Substitutions in a minibinder against NAD(P)H-dependent oxidoreductase subunit E

The target is bacterial NAD(P)H-dependent oxidoreductase subunit E, or possibly one domain of it.

Target sequence: MSKFKYTPENEAKFQEQIKRYPNSNSMMLPALWLVQEQEGWVSPDAMIFVAEKLNKAPIEVYEFATFYTMFNLKPIGTYHIELCKTLSCMVMGSKDLKKFIKDTIGIGPGETSEDGLFHFSEVECLGACGGAPMFALNGEYHENQSIDSLKKVIEECRNASKSSK

Starting binder sequence: GRLSLKERVDKLEARFERAKRDHDPPEEFIDDAVEILRASGGDNPNAIEAFKLQLRKAIAGDKDAEAKFYQLIRLLRLLAQ

The predicted pose of the binder on its target:
């Protein structure tokens, strides 16, 4: 039994799509895409879940997922930092925030930290041009950021991770 | 007696680590890994050829290919429980 489950919304999407695709082979891509939209990556537990949904061997799901480059097979981390790299953010100091992330967490864009806690990426625009420099943390905007404020956010994430254990 | 899936997976991972350390892409390791894949239900010829290529890349130090190999190991260990 897999520990992974679709959210109710994604389960409904899956059930609607399976009505349109009469065989389990044609559903492999949509089923895995729903996993990736939900979790950001395709975990081994999710592969087992998709295999059960489609009456396939889990290794067939692994083969499919690794054959296509669109699927992320690495954990994305608990906290996803999206740093704005638009010109206004760069002028206001996003390069310093980027360097601080590298120095403090040990990761650059597209990487997940060694402890699995953080994933970092750069984005063009977060839609809040007056709040530069800014980043999103799991979709929540953090505007007018400095080294000190980013340090506090990182510390809060680390503390929250420790207390949930 | 026949090796359990857990023992075969542990042995496969150990062989992978030795192949990396020795810089030796032994065809026996590739063949053994393919046999575990087939025994687990993976018999698509195109997928098998892609898997062989990924193993050779992983032994040569390709980090994305290495991650795919360790993902396979994690999956197989879940199945062996």
């Amino acid at each position: 039994m897999s520990k992974f489950k679709y959210t109710p919304e994604n389960e409904a999407k899956f059930q609607e799509q399976i009505k349109r695709y009469p065989n389990s082979n044609s559903m492999m891509l949509p089923a895995l895409w729903l996993v990736q939209e939900q979790e950001g990556w395709v975990s081994p537990d999710a592969m087992i879940f998709v295999a059960e949904k489609l009456n396939k061997a889990p290794i067939e799901v692994y083969e499919f997922a690794t054959f296509y480059t669109m699927f992320n097979l690495k954990p994305i981390g608990t906290y996803h930092i999206e740093l704005c790299k638009t010109l206004s953010c760069m002028v206001m100091g996003s390069k310093d925030l980027k360097k601080f992330i590298k120095d403090t967490i040990g990761i650059g864009p597209g990487e997940t930290s060694e402890d699995g806690l953080f994933h970092f990426s750069e984005v063009e625009c977060l839609g809040a041009c007056g709040g530069a420099p800014m980043f999103a943390l799991n979709g929540e905007y953090h505007e007018n950021q400095s080294i000190d404020s980013l340090k506090k956010v990182i510390e809060e994430c680390r503390n929250a991770s420790k207390s949930s254990k | 007696g026949r090796l359990s899936l857990k023992e075969r997976v542990d042995k496969l991972e150990a062989r992978f680590e030795r192949a990396k350390r020795d810089h030796d892409p032994p065809e026996e390791f590739i063949d053994d890994a393919v046999e575990i894949l087939r025994a687990s239900g993976g018999d698509n010829p195109n997928a098998i050829e892609a898997f062989k290529l990924q193993l050779r890349k992983a032994i040569a130090g390709d980090k994305d290919a290495e991650a795919k190999f360790y993902q396979l190991i994690r999956l197989l260990r879940l199945l062996a429980q």

All structures and binding effects described here come from model predictions, and none is an experimental finding.

The first mutant, S40V+G42Y, is predicted to bind far worse than the starting design, which serves as the parent. In the parent, S40 on the binder's helix 2 rests against target I59, while binder G42, in a loop, only grazes target I59 and E63. The mutant cannot be placed on the target with confidence, so there are no new contacts to examine. Valine is branched close to the backbone and is not ideal in a helix, and tyrosine adds a large ring where glycine allowed the chain to turn freely. Either could be the difficulty, and this pair cannot tell us which.

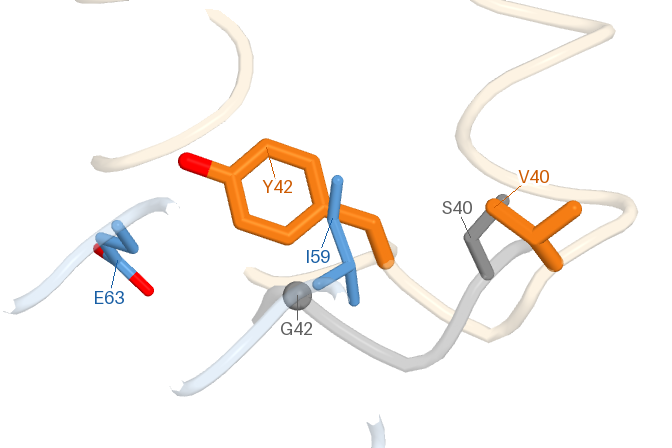
S40V+G42Y near target I59 and E63, with old side chains in gray, new ones in orange and target residues in blue. In every panel, a dashed line is a polar contact in that particular model; the discussion ignores those that don't recur across predictions.

L75K is predicted to diminish binding severely. L75 sits on the binder's helix 4 and packs against target P44, M47, I48, P58, I59 and Y62, which together make a largely nonpolar pocket. With lysine here, no reliable bound arrangement emerges. A charged amino group gives up favorable interactions with water when it is buried, and this pocket has no acidic side chain to compensate. That cost is a likely contributor, along with the loss of leucine's shape.

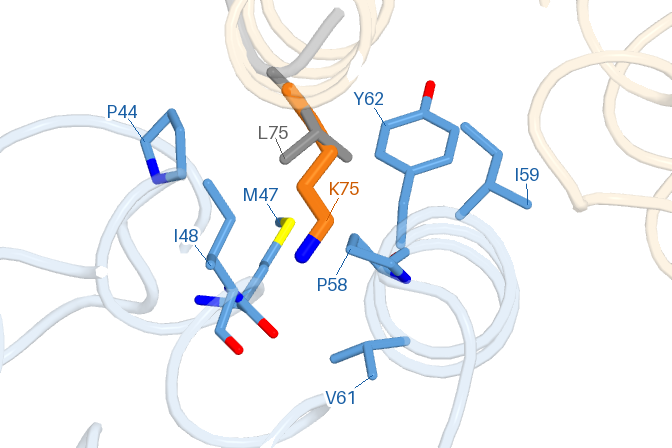
L75K laid onto the parent's pose, among target P44, M47, I48, P58, I59, V61 and Y62.

With L72R+L75A, predicted affinity falls sharply. Binder L72 lies about one helical turn from L75 and leans on the ring of target Y62. Again the mutant has no well-defined position on the target. Alanine is nonpolar but presumably too short to fill the pocket that L75 occupies, and arginine brings a charge to what was a hydrophobic contact. Both leucines change at once, so the loss cannot be divided between them.

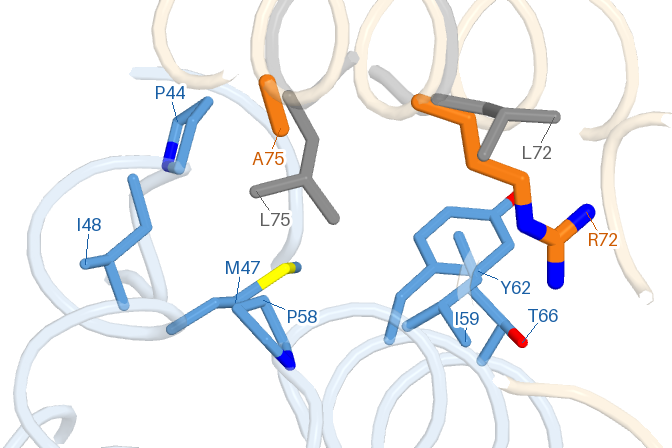
L72R+L75A superimposed on the parent's pose, with target P44, M47, I48, P58, I59, Y62 and T66.

F69Y is expected to be a weaker binder than the parent. This helix 4 residue only brushes target Y62, whether it is phenylalanine or tyrosine. The visible difference is at binder Q71, which loses its packing against target M47 and Y62 and touches target L73 instead. The added hydroxyl may shift how the helix sits, although the contacts at position 69 itself do not explain the result.

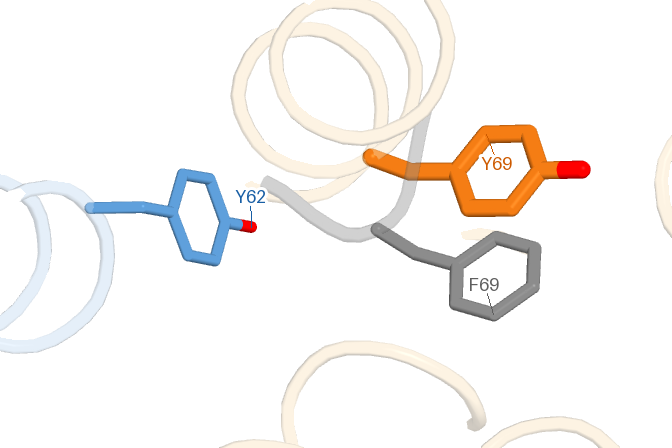
F69Y beside target Y62.

L37F+A67P is predicted to bind worse. On the binder's helix 2, L37 touches target I59, and the larger phenylalanine extends that contact to target Y62 and E63. On helix 4, proline keeps the contact that A67 makes with target K74, but the salt bridge from binder D64 to that lysine disappears. Proline lacks a backbone amide hydrogen and can distort a helix, which might displace D64. The phenylalanine could also be at fault, since touching more residues does not necessarily mean fitting them better. The starting design remains the parent.

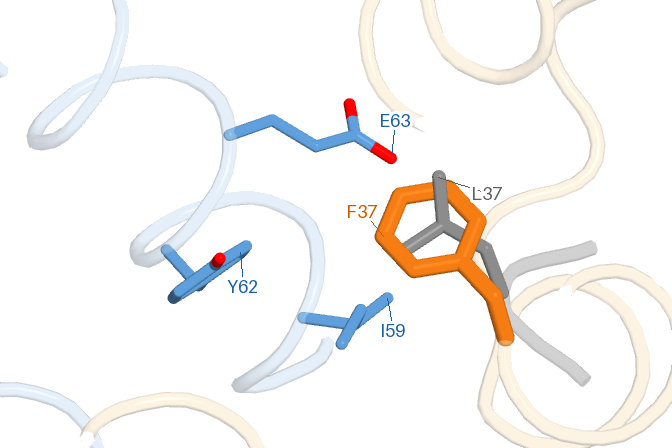
The L37F substitution of L37F+A67P, with target I59, Y62 and E63.

L75M causes a large drop in predicted affinity. On paper this is a conservative substitution, since methionine is hydrophobic and close to leucine in size. Yet the close packing of L75 in the pocket between target P44 and Y62 gives way to a complex that cannot be modelled confidently. Methionine is unbranched and more flexible. Taken with the lysine and alanine mutants, this suggests that the pocket depends on leucine's compact, branched shape as well as its nonpolar character.

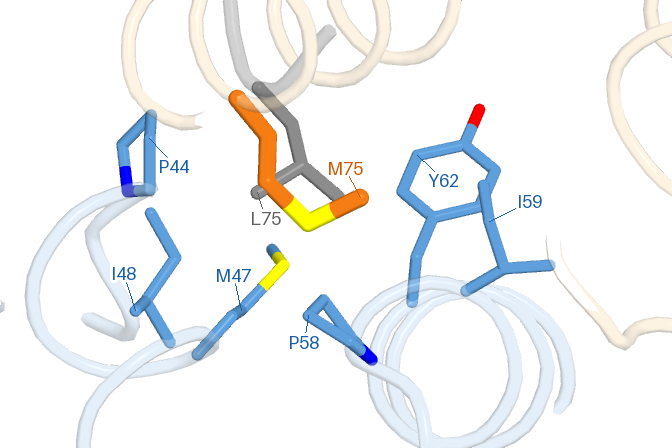
L75M among target P44, M47, I48, P58, I59 and Y62.

K68M is expected to be a much weaker binder. In the parent, K68 on helix 4 makes a hydrogen bond from its backbone to target Y62 and another from its side chain to the backbone of target T66. It also packs against target T66 and L73. The mutant finds no dependable placement. Methionine can imitate the hydrocarbon stem of lysine but has no amino group to donate a hydrogen bond, so the link to T66 probably helps hold this end of the helix in position.

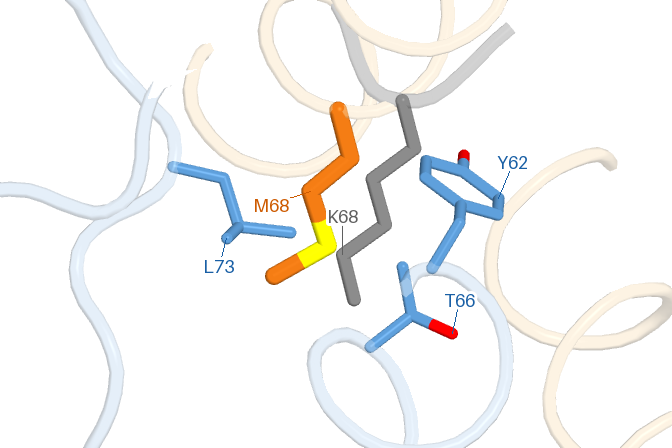
K68M next to target Y62, T66 and L73.

S40Q is predicted to boost binding, and this mutant becomes the parent. Serine and glutamine both pack against target I59, so the gain does not come with a new partner. Glutamine may cover the isoleucine better with its methylene groups while leaving its amide in water, and it is generally more comfortable in a helix than serine. Both ideas would fit the different result with valine, although that substitution was never separated from G42Y.

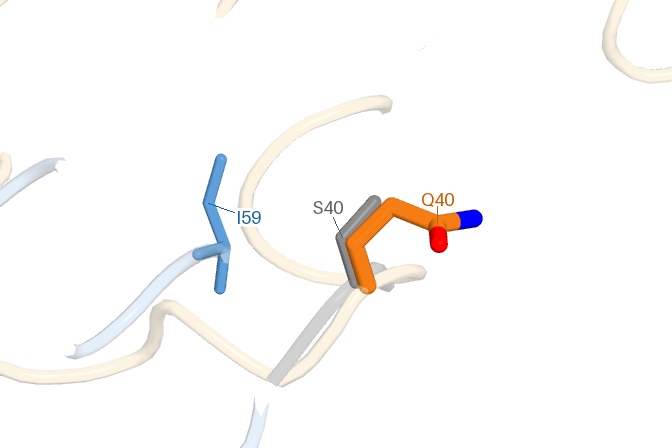
S40Q beside target I59.

When L37F+A47Q is added to the new parent, predicted affinity falls. As before, binder F37 reaches target Y62 and E63 in addition to I59. Binder A47, on helix 3, packs against target E63, and glutamine keeps that contact without adding a hydrogen bond. L37F has now appeared in two mutants with weaker predicted binding, which raises the suspicion that the ring crowds this surface. It has a companion each time, however, so the case is unproven. Neither substitution is kept.

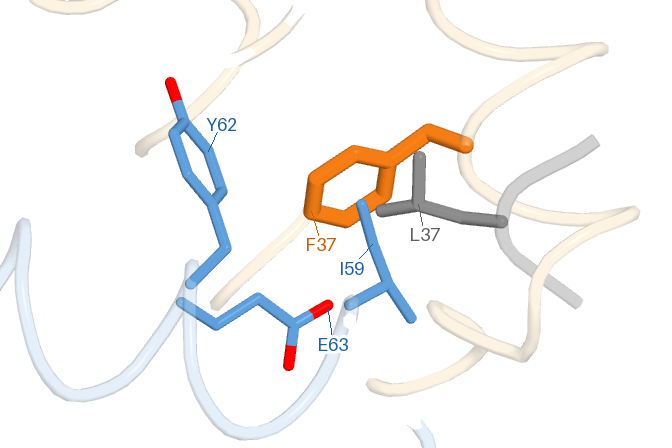
The L37F substitution of L37F+A47Q, with target I59, Y62 and E63.

Q71V is predicted to bind better than the parent. Q71, on the binder's helix 4, hydrogen bonds to the backbone of target V42 and packs against target P44, M47 and Y62. Valine gives up the hydrogen bond and the P44 contact, keeps M47 and Y62, and adds target L73. A compact nonpolar group plausibly suits these hydrophobic neighbors better than an amide does. An interface hydrogen bond replaces bonds to water, so its net value can be small and has to be judged site by site. The parent now carries S40Q+Q71V.

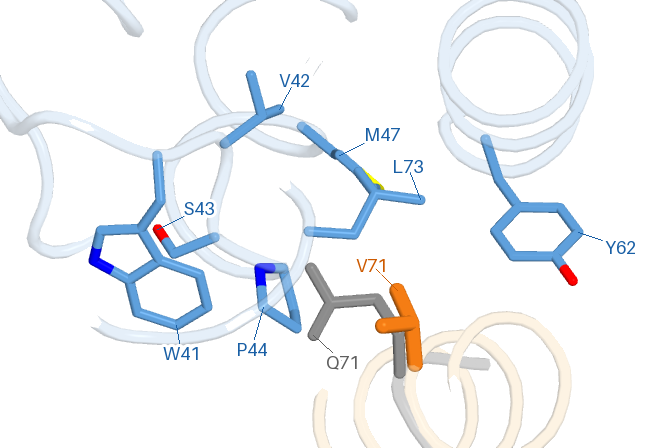
Q71V with target W41, V42, S43, P44, M47, Y62 and L73.

L79P is predicted to diminish binding. L79, near the end of the binder's helix 4, packs against target I48 and P58, whereas proline makes no persistent contact with the target. Binder F51 gains a contact with target Y62, but this evidently does not make up the difference. The likely costs are the uncovered hydrophobic patch and disruption of the helix's last turn. Leucine stays.

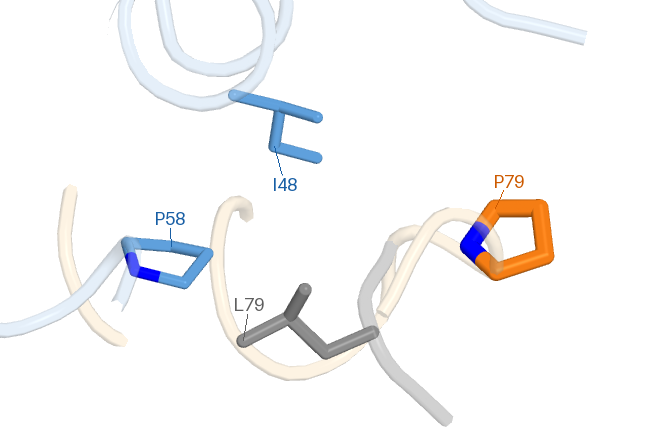
L79P near target I48 and P58.

A47S leaves predicted affinity about the same. Alanine and serine at this helix 3 position both pack against target E63, and the new hydroxyl makes no evident hydrogen bond to it. The site seems to accept a small side chain whether it is polar or not. With no advantage to the substitution, the parent keeps alanine.

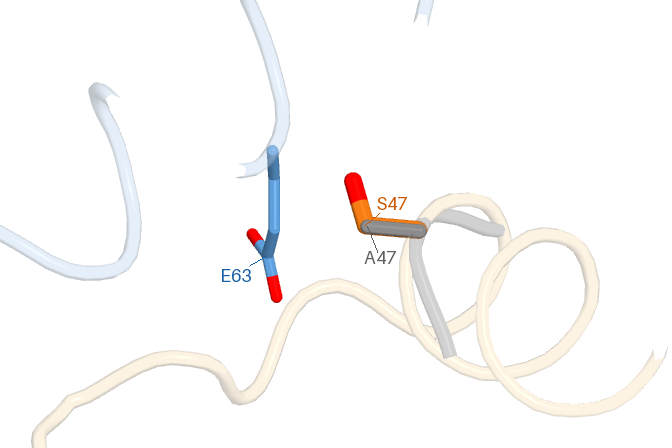
A47S beside target E63.

With A50F+A67M, predicted affinity rises. Binder A50, on helix 3, has no lasting contact with the target, but phenylalanine reaches target F67. On helix 4, binder M67 keeps alanine's contact with target K74 and also packs against target L73. Elsewhere, binder F51 settles against target Y62, while binder Q54 loses a hydrogen bond to Y62 and binder V71 loses its contact with L73. Both substitutions put a larger nonpolar side chain within reach of hydrophobic target surface, which is a reasonable explanation for the gain. Neither is tested alone, so the credit belongs to the pair, and both pass into the parent.

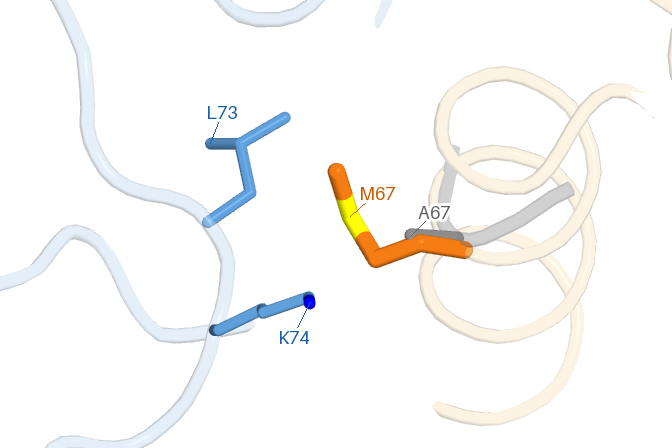
The A67M substitution of A50F+A67M, with target L73 and K74.

F51D is predicted to bind about as well as the parent. The phenylalanine on the binder's helix 3 packs against target Y62. Aspartate loses that contact and lies against target E63, bringing two negative charges close together. One would ordinarily expect a penalty, and the contacts do not explain its absence. Perhaps the site is exposed enough for water to screen the charges, and the ring contributes little. F51 is retained.

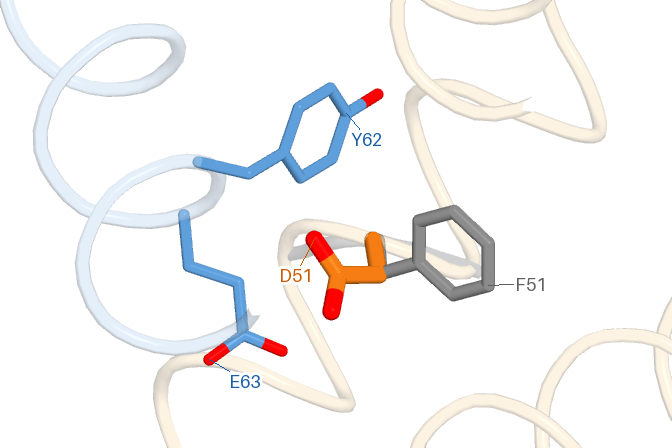
F51D near target Y62 and E63.

M67L produces no appreciable change in predicted affinity. On the binder's helix 4, leucine packs against target L73 and K74 just as methionine does, and the parent keeps M67. Compare position 75, where exchanging the same two amino acids is very costly in the predictions. Position 67 probably lies on a more open surface, where a nonpolar side chain of roughly the right size is enough.

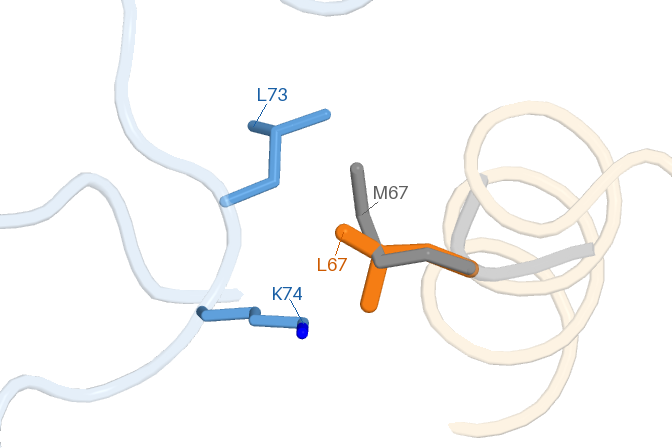
M67L beside target L73 and K74.

The best design overall is the starting binder with S40Q+A50F+A67M+Q71V. It is predicted to bind far better than the starting design, and its interface is modelled with confidence.

Final binder sequence: GRLSLKERVDKLEARFERAKRDHDPPEEFIDDAVEILRAQGGDNPNAIEFFKLQLRKAIAGDKDAEMKFYVLIRLLRLLAQ

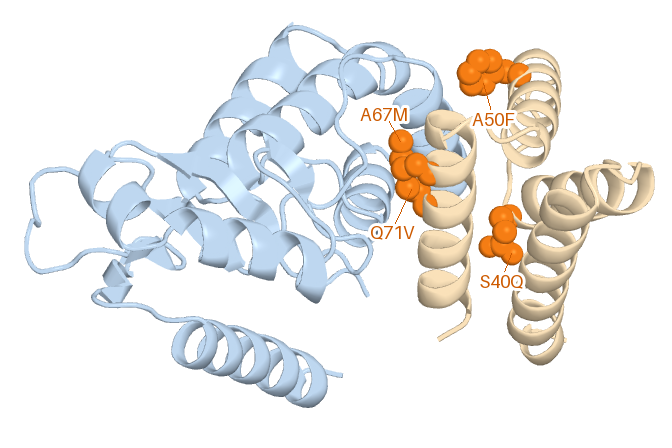
The whole final complex, with the target in pale blue, the binder in pale orange and the side chains that differ from the start as orange spheres.

For this target, the predictions favor a binder whose helix 4 lays nonpolar side chains across target P44, M47, I48, P58 and Y62. Leucine at binder position 75 is central, with L72, L78 and L79 packing around it and a compact valine preferred to glutamine at 71. The polar residue to preserve is binder K68, with its hydrogen bonds to target Y62 and T66. Around this core, the predictions favor glutamine at binder position 40 against target I59, and the combination of phenylalanine at 50, against target F67, with methionine or leucine at 67, against target L73 and K74. Binder position 47 accepts alanine or serine, and 51 tolerates even aspartate.

The substitutions to avoid, on these predictions, are lysine or methionine at binder position 75, methionine at 68, tyrosine at 69 and proline at 79. The pairs S40V+G42Y, L72R+L75A, L37F+A67P and L37F+A47Q are also disfavored, although the share of each substitution within them remains unknown.